# A nanobody against a bacterial DUF4258 domain-containing protein

Target, a bacterial DUF4258 domain-containing protein: MRVLSEVVITNPRGWAVDTYVIIFLLELKKAVASKQFAVIPREKNNAFLARCGMTPAEREELVAGLTSHDYMSGPEYDRDYPKEQDIWKFKKRFGRREIYIKLKLVTKGNGYYAKCLSFHD

Starting nanobody, numbered sequentially along the chain: QVQLQESGGGLVQAGGSLRLSCAASGNTQSIDVMGWYRQAPGKEREFVAGIDDRGTGYADSVKGRFTISRDNAKNTVYLQMNSLKPEDTAVYYCAASETTNFKFYWGQGTQVTVSS

Structure prediction before any mutation:
């Protein structure tokens, strides 16, 4: 069995994997703190912010504040881009809403860039 | 507002053990996840181990040899390093994140040198 890079986070058909969630969360929070974070400008993501009156800064704070208690699933293959890093899914309560959050950590230079693919109810 | 102080580094022969400590001080109430990273000469800083209130996580290269633990009363995280190898030689950094200020903190690092 070939040992993969320690920077590559995978979950081969597992349930919630506490080891990988903690690694993912540390690297996510490091990336957000270093301004290496963006939300993909999909219509559903934008419409959700407008509907809730949430600012992009508040969205960023909510992502940076995720914990292992918010973990839903992942890592999972990205069916649309199977050669890219895996998707991680979280769920966070915001008032009466539950926000579904899909994230990736993409290699960029010496670190990670965090992409938020979904941020909506 | 959070300071991290590492200790316990040093020189050790291959096969030996060391225990690193990281004491957190300041506004520690909002610290969520803590961990250890390391950086060898000429290499990138890499994840070693992490801990939060639900569990622990380890890089594949250290699983079974290193153990992370936390003493919440002392706001201190430990890294017990056993069966040390020369490739474990690095500066070891403590890291912590906050849930309310969204800040990520680093310690100054402690050198670990493993000789053959």
């Amino acid at each position: 069995m070939r040992v993969l890079s320690e920077v590559v986070i995978t979950n081969p058909r597992g349930w919630a994997v506490d080891t990988y969630v903690i690694i993912f969360l540390l690297e996510l929070k490091k990336a957000v703190a270093s301004k290496q974070f963006a939300v993909i400008p999909r219509e559903k993501n934008n419409a959700f912010l407008a509907r809730c009156g949430m600012t992009p800064a508040e969205r960023e704070e909510l992502v940076a504040g995720l914990t292992s208690h918010d973990y839903m699933s992942g890592p999972e293959y990205d069916r649309d881009y199977p050669k890219e890093q895996d998707i991680w899914k979280f769920k966070k309560r915001f008032g009466r809403r539950e926000i579904y959050i899909k994230l990736k950590l993409v290699t960029k230079g010496n670190g990670y860039y965090a992409k938020c693919l979904s941020f909506h109810d | 507002q959070v300071q991290l102080q590492e200790s316990g580094g040093g020189l050790v022969q291959a096969g030996g053990s060391l225990r690193l400590s990281c004491a957190a001080s300041g506004n520690t109430q909002s610290i969520d996840v803590m961990g250890w990273y390391r950086q060898a000469p000429g290499k990138e800083r890499e994840f070693v181990a992490g801990i939060d209130d639900r569990g622990t996580g380890y890089a594949d290269s250290v699983k079974g040899r290193f153990t992370i633990s936390r003493d919440n009363a002392k706001n201190t995280v430990y890294l017990q390093m056993n069966s040390l190898k020369p490739e474990d030689t690095a500066v070891y950094y403590c890291a912590a994140s906050e849930t309310t200020n969204f800040k990520f903190y680093w310690g100054q690092g402690t050198q670990v040198t493993v000789s053959s």

All structures and binding effects described here were computed, not measured.

## The face around the target's Leu26 and Lys29

The first step made the nanobody replacements Met34Val/Tyr58Leu. Met34 had grazed the target's Leu26, and Tyr58 its Thr19 and Ile23. The variant scored above the starting design and became the incumbent. Val34 made no steady contact and Leu58 only brushed Thr19, so the contacts did not explain the gain.

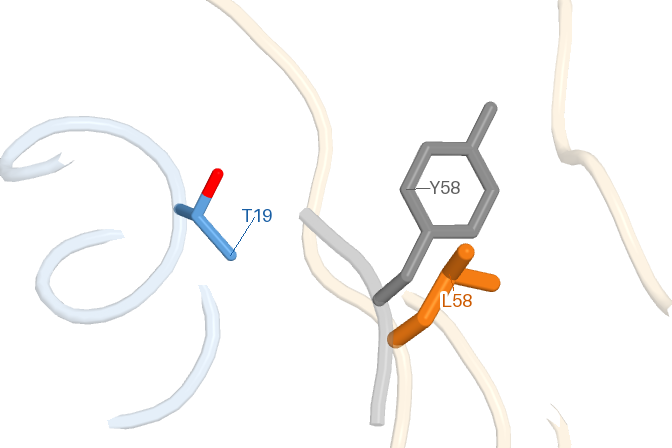
Tyr58Leu beside Thr19, with the old side chain gray, the new one orange and target residues blue. The close-ups each come from a single predicted structure, whose polar contacts are dashed; some don't hold up in repeat predictions, and the text doesn't count them.

Leu58Tyr/Ser97Asp/Phe102Leu came next. Leu58 had brushed the target's Thr19, Ser97 had rested on its Lys29, and Phe102 on its Glu61, Ala64 and Gly65. The predicted effect was negative. The pose shifted, with Tyr58 still grazing Thr19 and Leu102 against Glu60 and Glu61. Asp97 formed a salt bridge with Lys29 while the nanobody's Asp32 lost its own, suggesting that the two carboxylates competed for one charge.

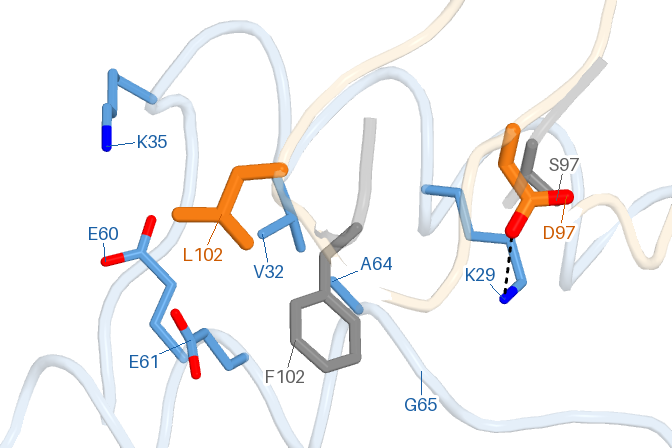
Phe102Leu and Ser97Asp near the target's Lys29, Glu60, Glu61 and Ala64.

Asp32Leu/Val33Thr changed the aspartate paired with the target's Lys29 and the valine lying against its Leu26 and Lys29. By the model, this variant was far less likely to bind, and it had no reliable pose. Losing the charge pair or putting a hydroxyl against leucine could each have been costly.

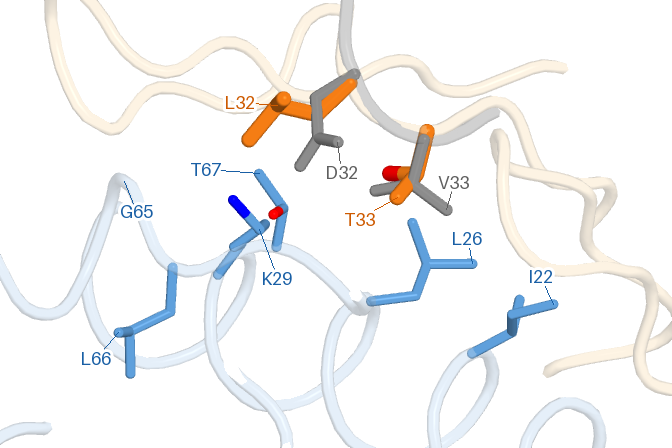
Val33Thr and Asp32Leu, laid onto the incumbent's pose, near the target's Leu26 and Lys29.

In Thr56Ala/Phe104Arg, the threonine had skimmed the target's Asp18, Thr19 and Ile22, while the phenylalanine had covered its Leu26, Lys29 and Lys30. The pair was predicted to be very harmful, leaving the complex uncertain. An aromatic ring can lie along the hydrocarbon stems of lysines, whereas arginine would probably be repelled by their charges.

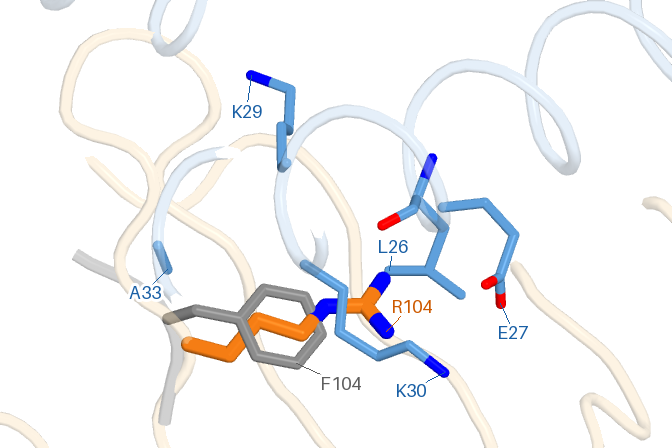
Phe104Arg, laid onto the incumbent's pose, near the target's Leu26, Lys29 and Lys30.

## CDR1, CDR2 and the target's Ile22

Arg54Leu/Gly57Ser replaced an arginine resting on the target's Ser68 and His69, and a glycine just reaching its Thr19 and Ile22. The variant scored far below the incumbent and could not be placed reliably. Even serine may have been too large so close to the helix, though the loss of arginine could also have mattered.

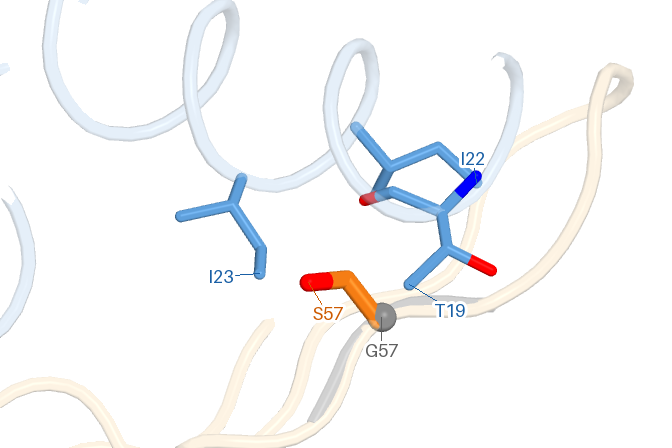
Gly57Ser, laid onto the incumbent's pose, near the target's Thr19, Ile22 and Ile23.

Gly35Asn/Ile51Val altered residues in light contact with the target's Leu26 and Ile22, respectively. The predicted effect was strongly negative, and no dependable pose emerged. Asparagine may have crowded the leucine with a polar group, or the shorter valine may have loosened the base of CDR2.

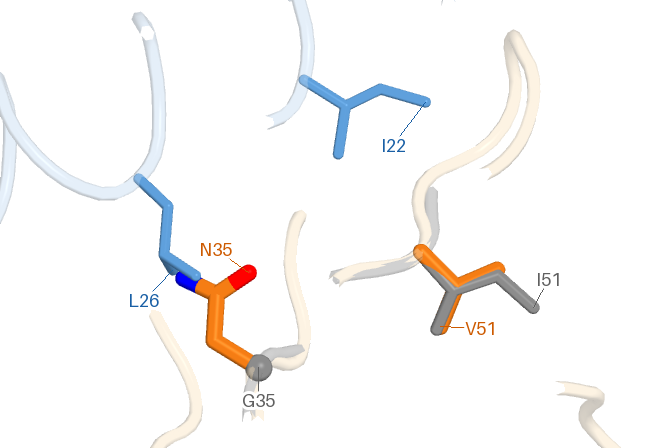
Gly35Asn and Ile51Val, laid onto the incumbent's pose, near the target's Ile22 and Leu26.

The next step, Asp32Glu/Gly55Phe, lengthened the salt-bridge partner of the target's Lys29 and put a ring on a glycine that had grazed its Ile22. Predicted binding was much weaker, with no settled pose. Since glutamate kept the charge, the bulky ring seemed the likelier cause.

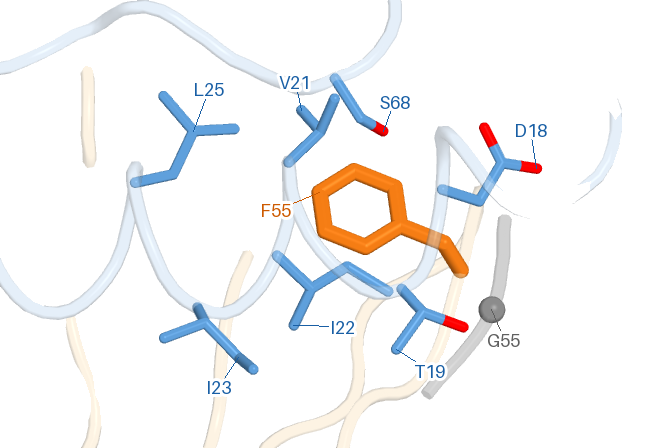
Gly55Phe, laid onto the incumbent's pose, near the target's Asp18, Ile22 and Ser68.

Ile51Phe/Asp53Trp/Thr56Asp all fell in CDR2. Asp53 had hydrogen-bonded to the target's His69, Ile51 had brushed its Ile22, and Thr56 its Asp18, Thr19 and Ile22. This variant scored far below the incumbent and lacked a trustworthy pose. The large rings might have distorted the loop, and the new carboxylate might have been repelled by Asp18.

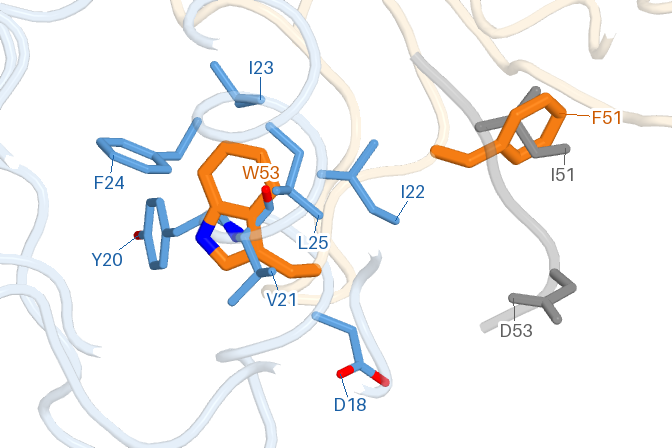
Asp53Trp and Ile51Phe, laid onto the incumbent's pose, near the target's Asp18, Val21 and Ile22.

Gly35Asp/Asp53Thr/Ala59Ser changed the glycine beside the target's Leu26, the hydrogen-bond partner of its His69, and an alanine without steady contact. The model made binding far less likely and gave no firm pose. Both polar replacements of Gly35 had now accompanied large losses, hinting that the space by Leu26 suited neither.

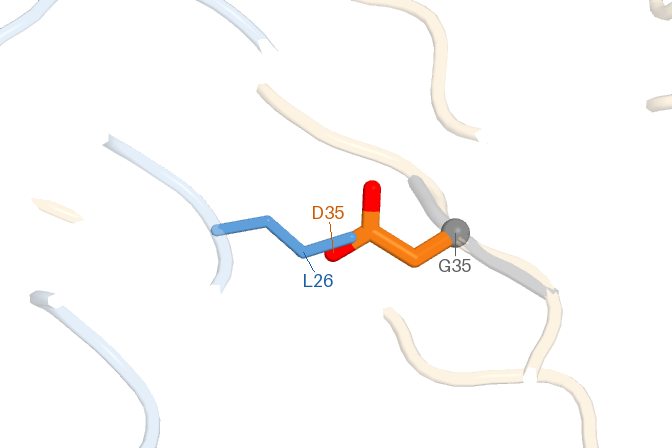
Gly35Asp, laid onto the incumbent's pose, beside the target's Leu26.

## CDR3, CDR2 and the two target helices

Asp32Asn/Phe102Met neutralized the partner of the target's Lys29 and replaced the ring lying on its Glu61, Ala64 and Gly65. The combination was predicted to be very harmful, with no credible pose. Asparagine resembles aspartate in shape but cannot form a salt bridge, a plausible cause, although methionine's part was not separated.

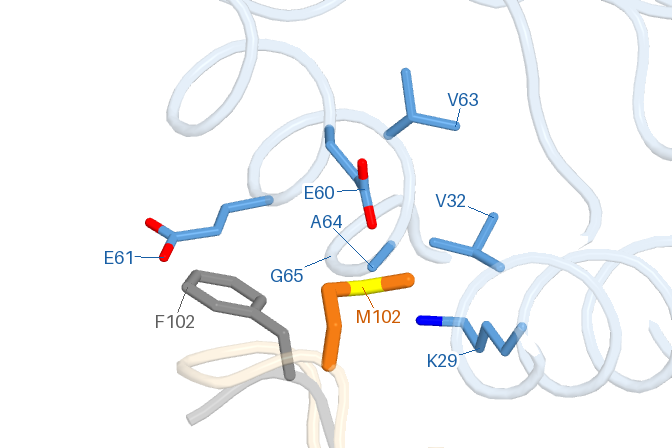
Phe102Met, laid onto the incumbent's pose, near the target's Glu61, Ala64 and Gly65.

Gly55Ala/Thr99Ser/Phe102Leu followed. Gly55 had grazed the target's Ile22 and Thr99 its Gly65, while Phe102 had covered Glu61, Ala64 and Gly65. The variant was predicted to bind more tightly and became the incumbent. Ala55 now met the target's Asp18, Ser99 its Ala64, and Leu102 its Glu60 and Glu61.

Elsewhere, the nanobody's Phe47 reached the target's Ile22, Asp52 hydrogen-bonded to the backbone of its Ser68, and the Leu58 backbone bonded to its Thr19. The nanobody's Asp53, Arg54 and Trp106 lost contacts with His69, Ser68 and Lys30, respectively. Small adjustments apparently seated the nanobody better, but no single replacement could be credited.

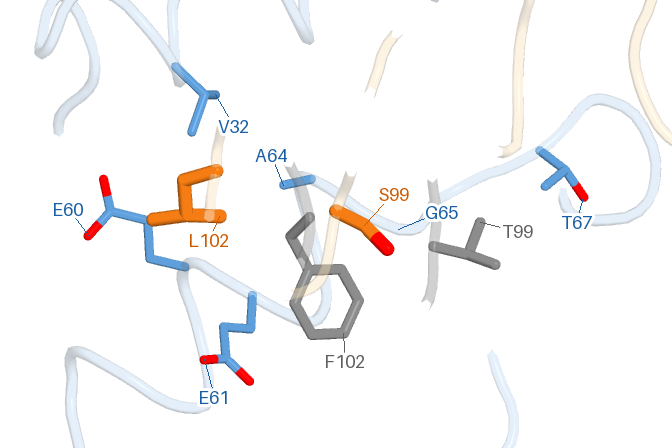
Phe102Leu and Thr99Ser near the target's Glu60, Glu61, Ala64 and Gly65.

In Leu58Tyr/Asn101Ser/Lys103Ala, the leucine had bonded through its backbone to the target's Thr19, the asparagine had lacked steady contact, and the lysine had skimmed the target's Ala33. The set was predicted to be harmless but no improvement, so the incumbent stayed. All three positions kept their contact patterns, probably because a backbone bond depends little on the side chain and the other two were peripheral.

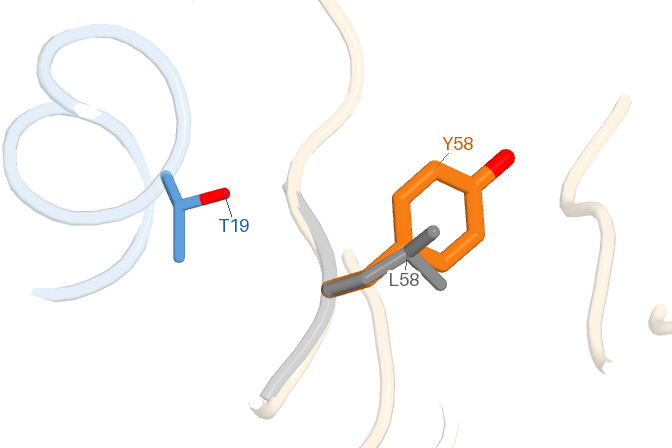
Leu58Tyr beside the target's Thr19.

Gly57Tyr/Ser97Asp replaced the glycine near the target's Thr19 and Ile22 and the serine against its Lys29. The predicted effect was strongly negative, and the pose was unresolved. Tyrosine may not have fitted against the helix, and Asp97 may again have competed with the nanobody's Asp32.

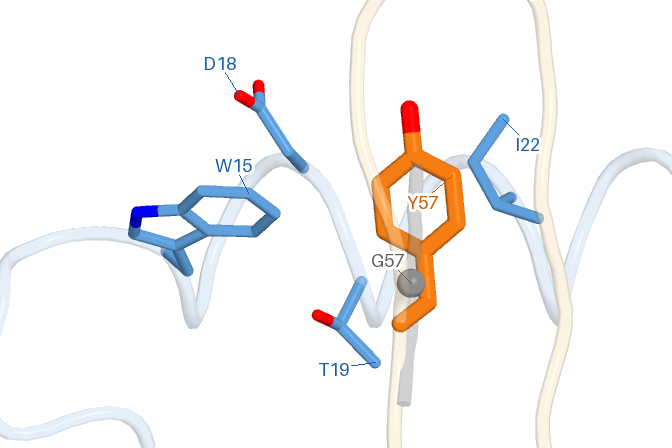
Gly57Tyr near the target's Trp15, Asp18, Thr19 and Ile22.

Thr100Val/Leu102Gly changed a threonine grazing the target's Glu61 and the leucine resting on its Glu60 and Glu61. The variant scored below the incumbent. Val100 still grazed Glu61, but Gly102 only brushed the target's Ala33 and Ala64, and the nanobody's Tyr37 lost contact with Leu26. Removing the leucine's packing surface was the likelier cost.

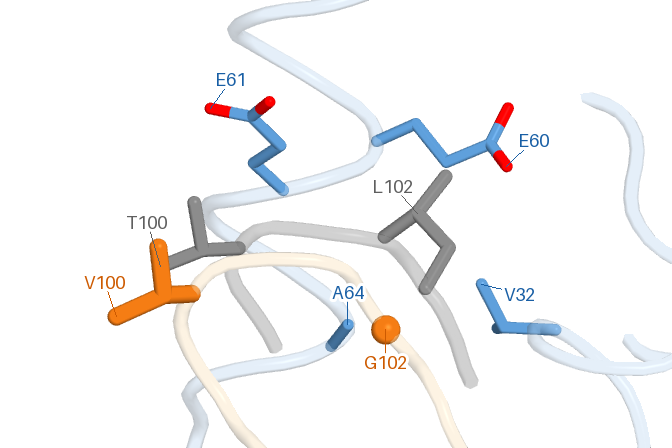
Leu102Gly and Thr100Val near the target's Glu60, Glu61 and Ala64.

Leu58Tyr/Thr100Val/Lys103Ala revisited the backbone partner of the target's Thr19 and the light contacts with its Glu61 and Ala33. The variant scored about level with the incumbent, which was retained. Those contacts all persisted, and the nanobody's Asp52 and Asp53 gained contacts with the target's Ser68 and Thr67. Val100 thus looked tolerable, pointing further to Gly102 in the previous step.

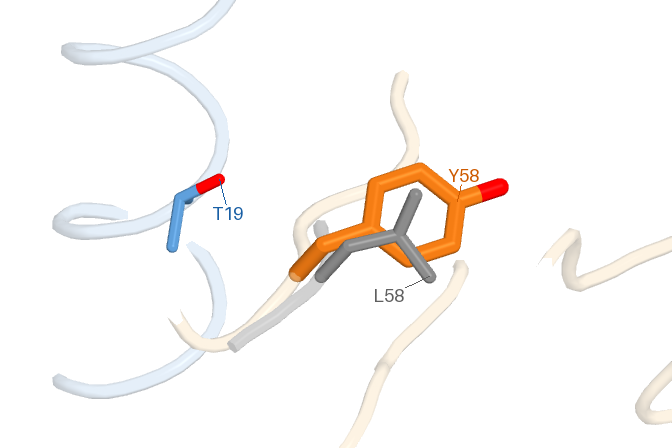
Leu58Tyr next to the target's Thr19.

## The groove between the target's Asp18 and Ser68

Ala55Ile/Gly57Ile/Leu58Tyr enlarged the residues touching the target's Asp18, its Thr19 and Ile22, and its Thr19, respectively. By the model, binding became far less likely. Ile55 met the target's Ile22 and Ser68, and Ile57 spread across Thr19, Tyr20, Ile22 and Ile23. However, Tyr58 lost the backbone bond, and the nanobody's Phe47 left Ile22. Ile57 probably wedged these neighbours away, so added contact did not mean a better fit.

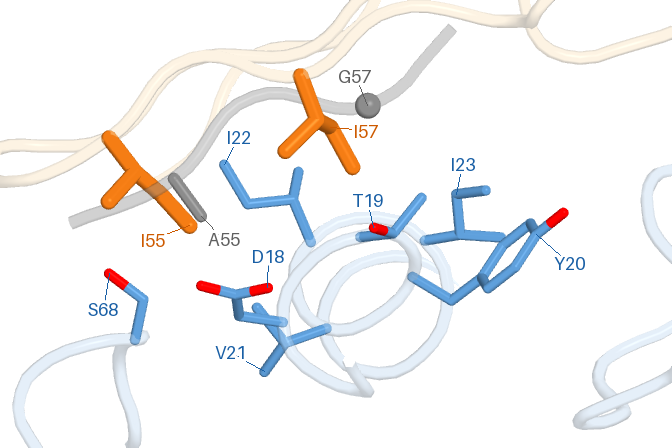
Ala55Ile and Gly57Ile near the target's Asp18, Thr19, Ile22 and Ser68.

Asp32Glu/Arg54Gly/Ser99Arg changed the partners of the target's Lys29, His69 and Ala64. The variant was predicted to bind more weakly. Glu32 kept the salt bridge and reached the target's Gly65 and Thr67, Gly54 bonded through its backbone to His69, and Arg99 lay on Gly65. These contacts offered no clear reason for the decline.

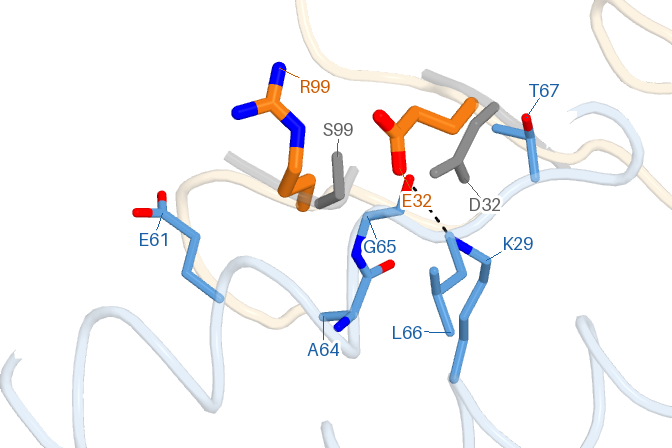
Asp32Glu and Ser99Arg near the target's Lys29, Ala64, Gly65 and Thr67.

Ala55Ile/Thr100Val/Leu102Gly replaced the alanine on the target's Asp18, the threonine grazing its Glu61, and the leucine on its Glu60 and Glu61. The predicted effect was roughly neutral, and the incumbent remained. Val100 had no steady contact and Gly102 very little, but Ile55 packed against the target's Asp18, Val21, Ile22 and Ser68. Since Thr100Val/Leu102Gly alone had scored below the incumbent, Ile55 apparently compensated by filling this partly hydrophobic groove.

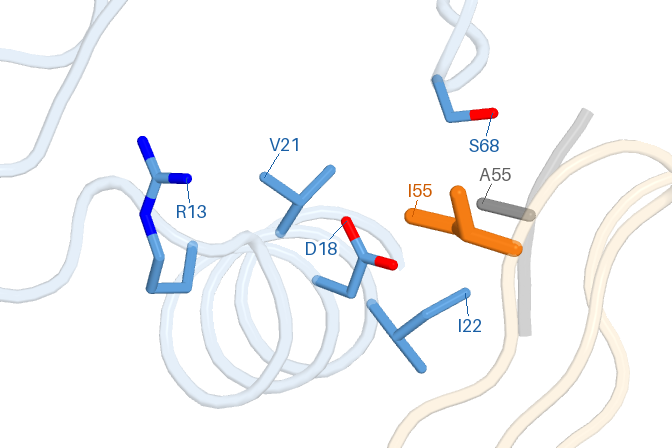
Ala55Ile near the target's Asp18, Val21, Ile22 and Ser68.

## The whole interface

The best design carried Met34Val/Gly55Ala/Tyr58Leu/Thr99Ser/Phe102Leu. It scored above the starting nanobody, and its interface was predicted with confidence.

Final nanobody: QVQLQESGGGLVQAGGSLRLSCAASGNTQSIDVVGWYRQAPGKEREFVAGIDDRATGLADSVKGRFTISRDNAKNTVYLQMNSLKPEDTAVYYCAASESTNLKFYWGQGTQVTVSS

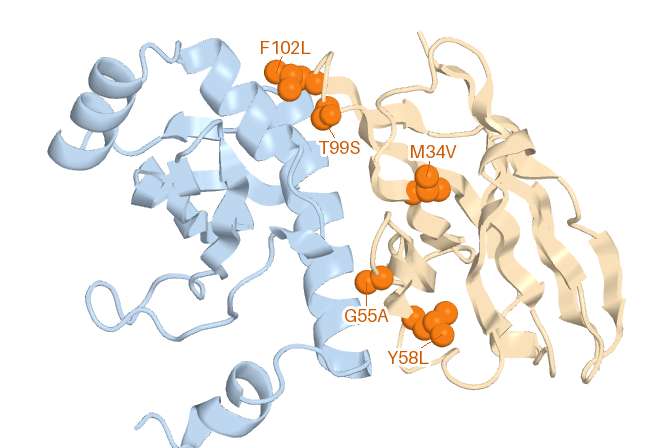
The final complex, with the target pale blue, the nanobody pale orange and the side chains that differ from the start as orange spheres.

The predictions favor hydrophobic cover for the target's Ile22, Ile23 and Leu26 and the stems of its Lys29 and Lys30, supplied by the nanobody's Val33, Tyr37, Phe47 and Phe104. Polar contacts frame this patch: Asp32 pairs with the target's Lys29, Tyr37 bonds to its Glu27, Asp52 to its Ser68, and the backbone at 58 to its Thr19, with leucine or tyrosine tolerated there.

At the edges, the predictions favor the nanobody's Arg54 against the target's His69, a small residue at 99 against its Ala64, and leucine rather than glycine at 102 against its Glu60 and Glu61. Position 55 accepts alanine or isoleucine, while 100, 101 and 103 appear permissive.

Although the evidence comes from combined replacements, the predictions argue for keeping glycine at nanobody positions 35 and 57 and a negative charge at 32. They argue against a second carboxylate at 97, a positive charge at 104, and large rings at 51, 53 or 55.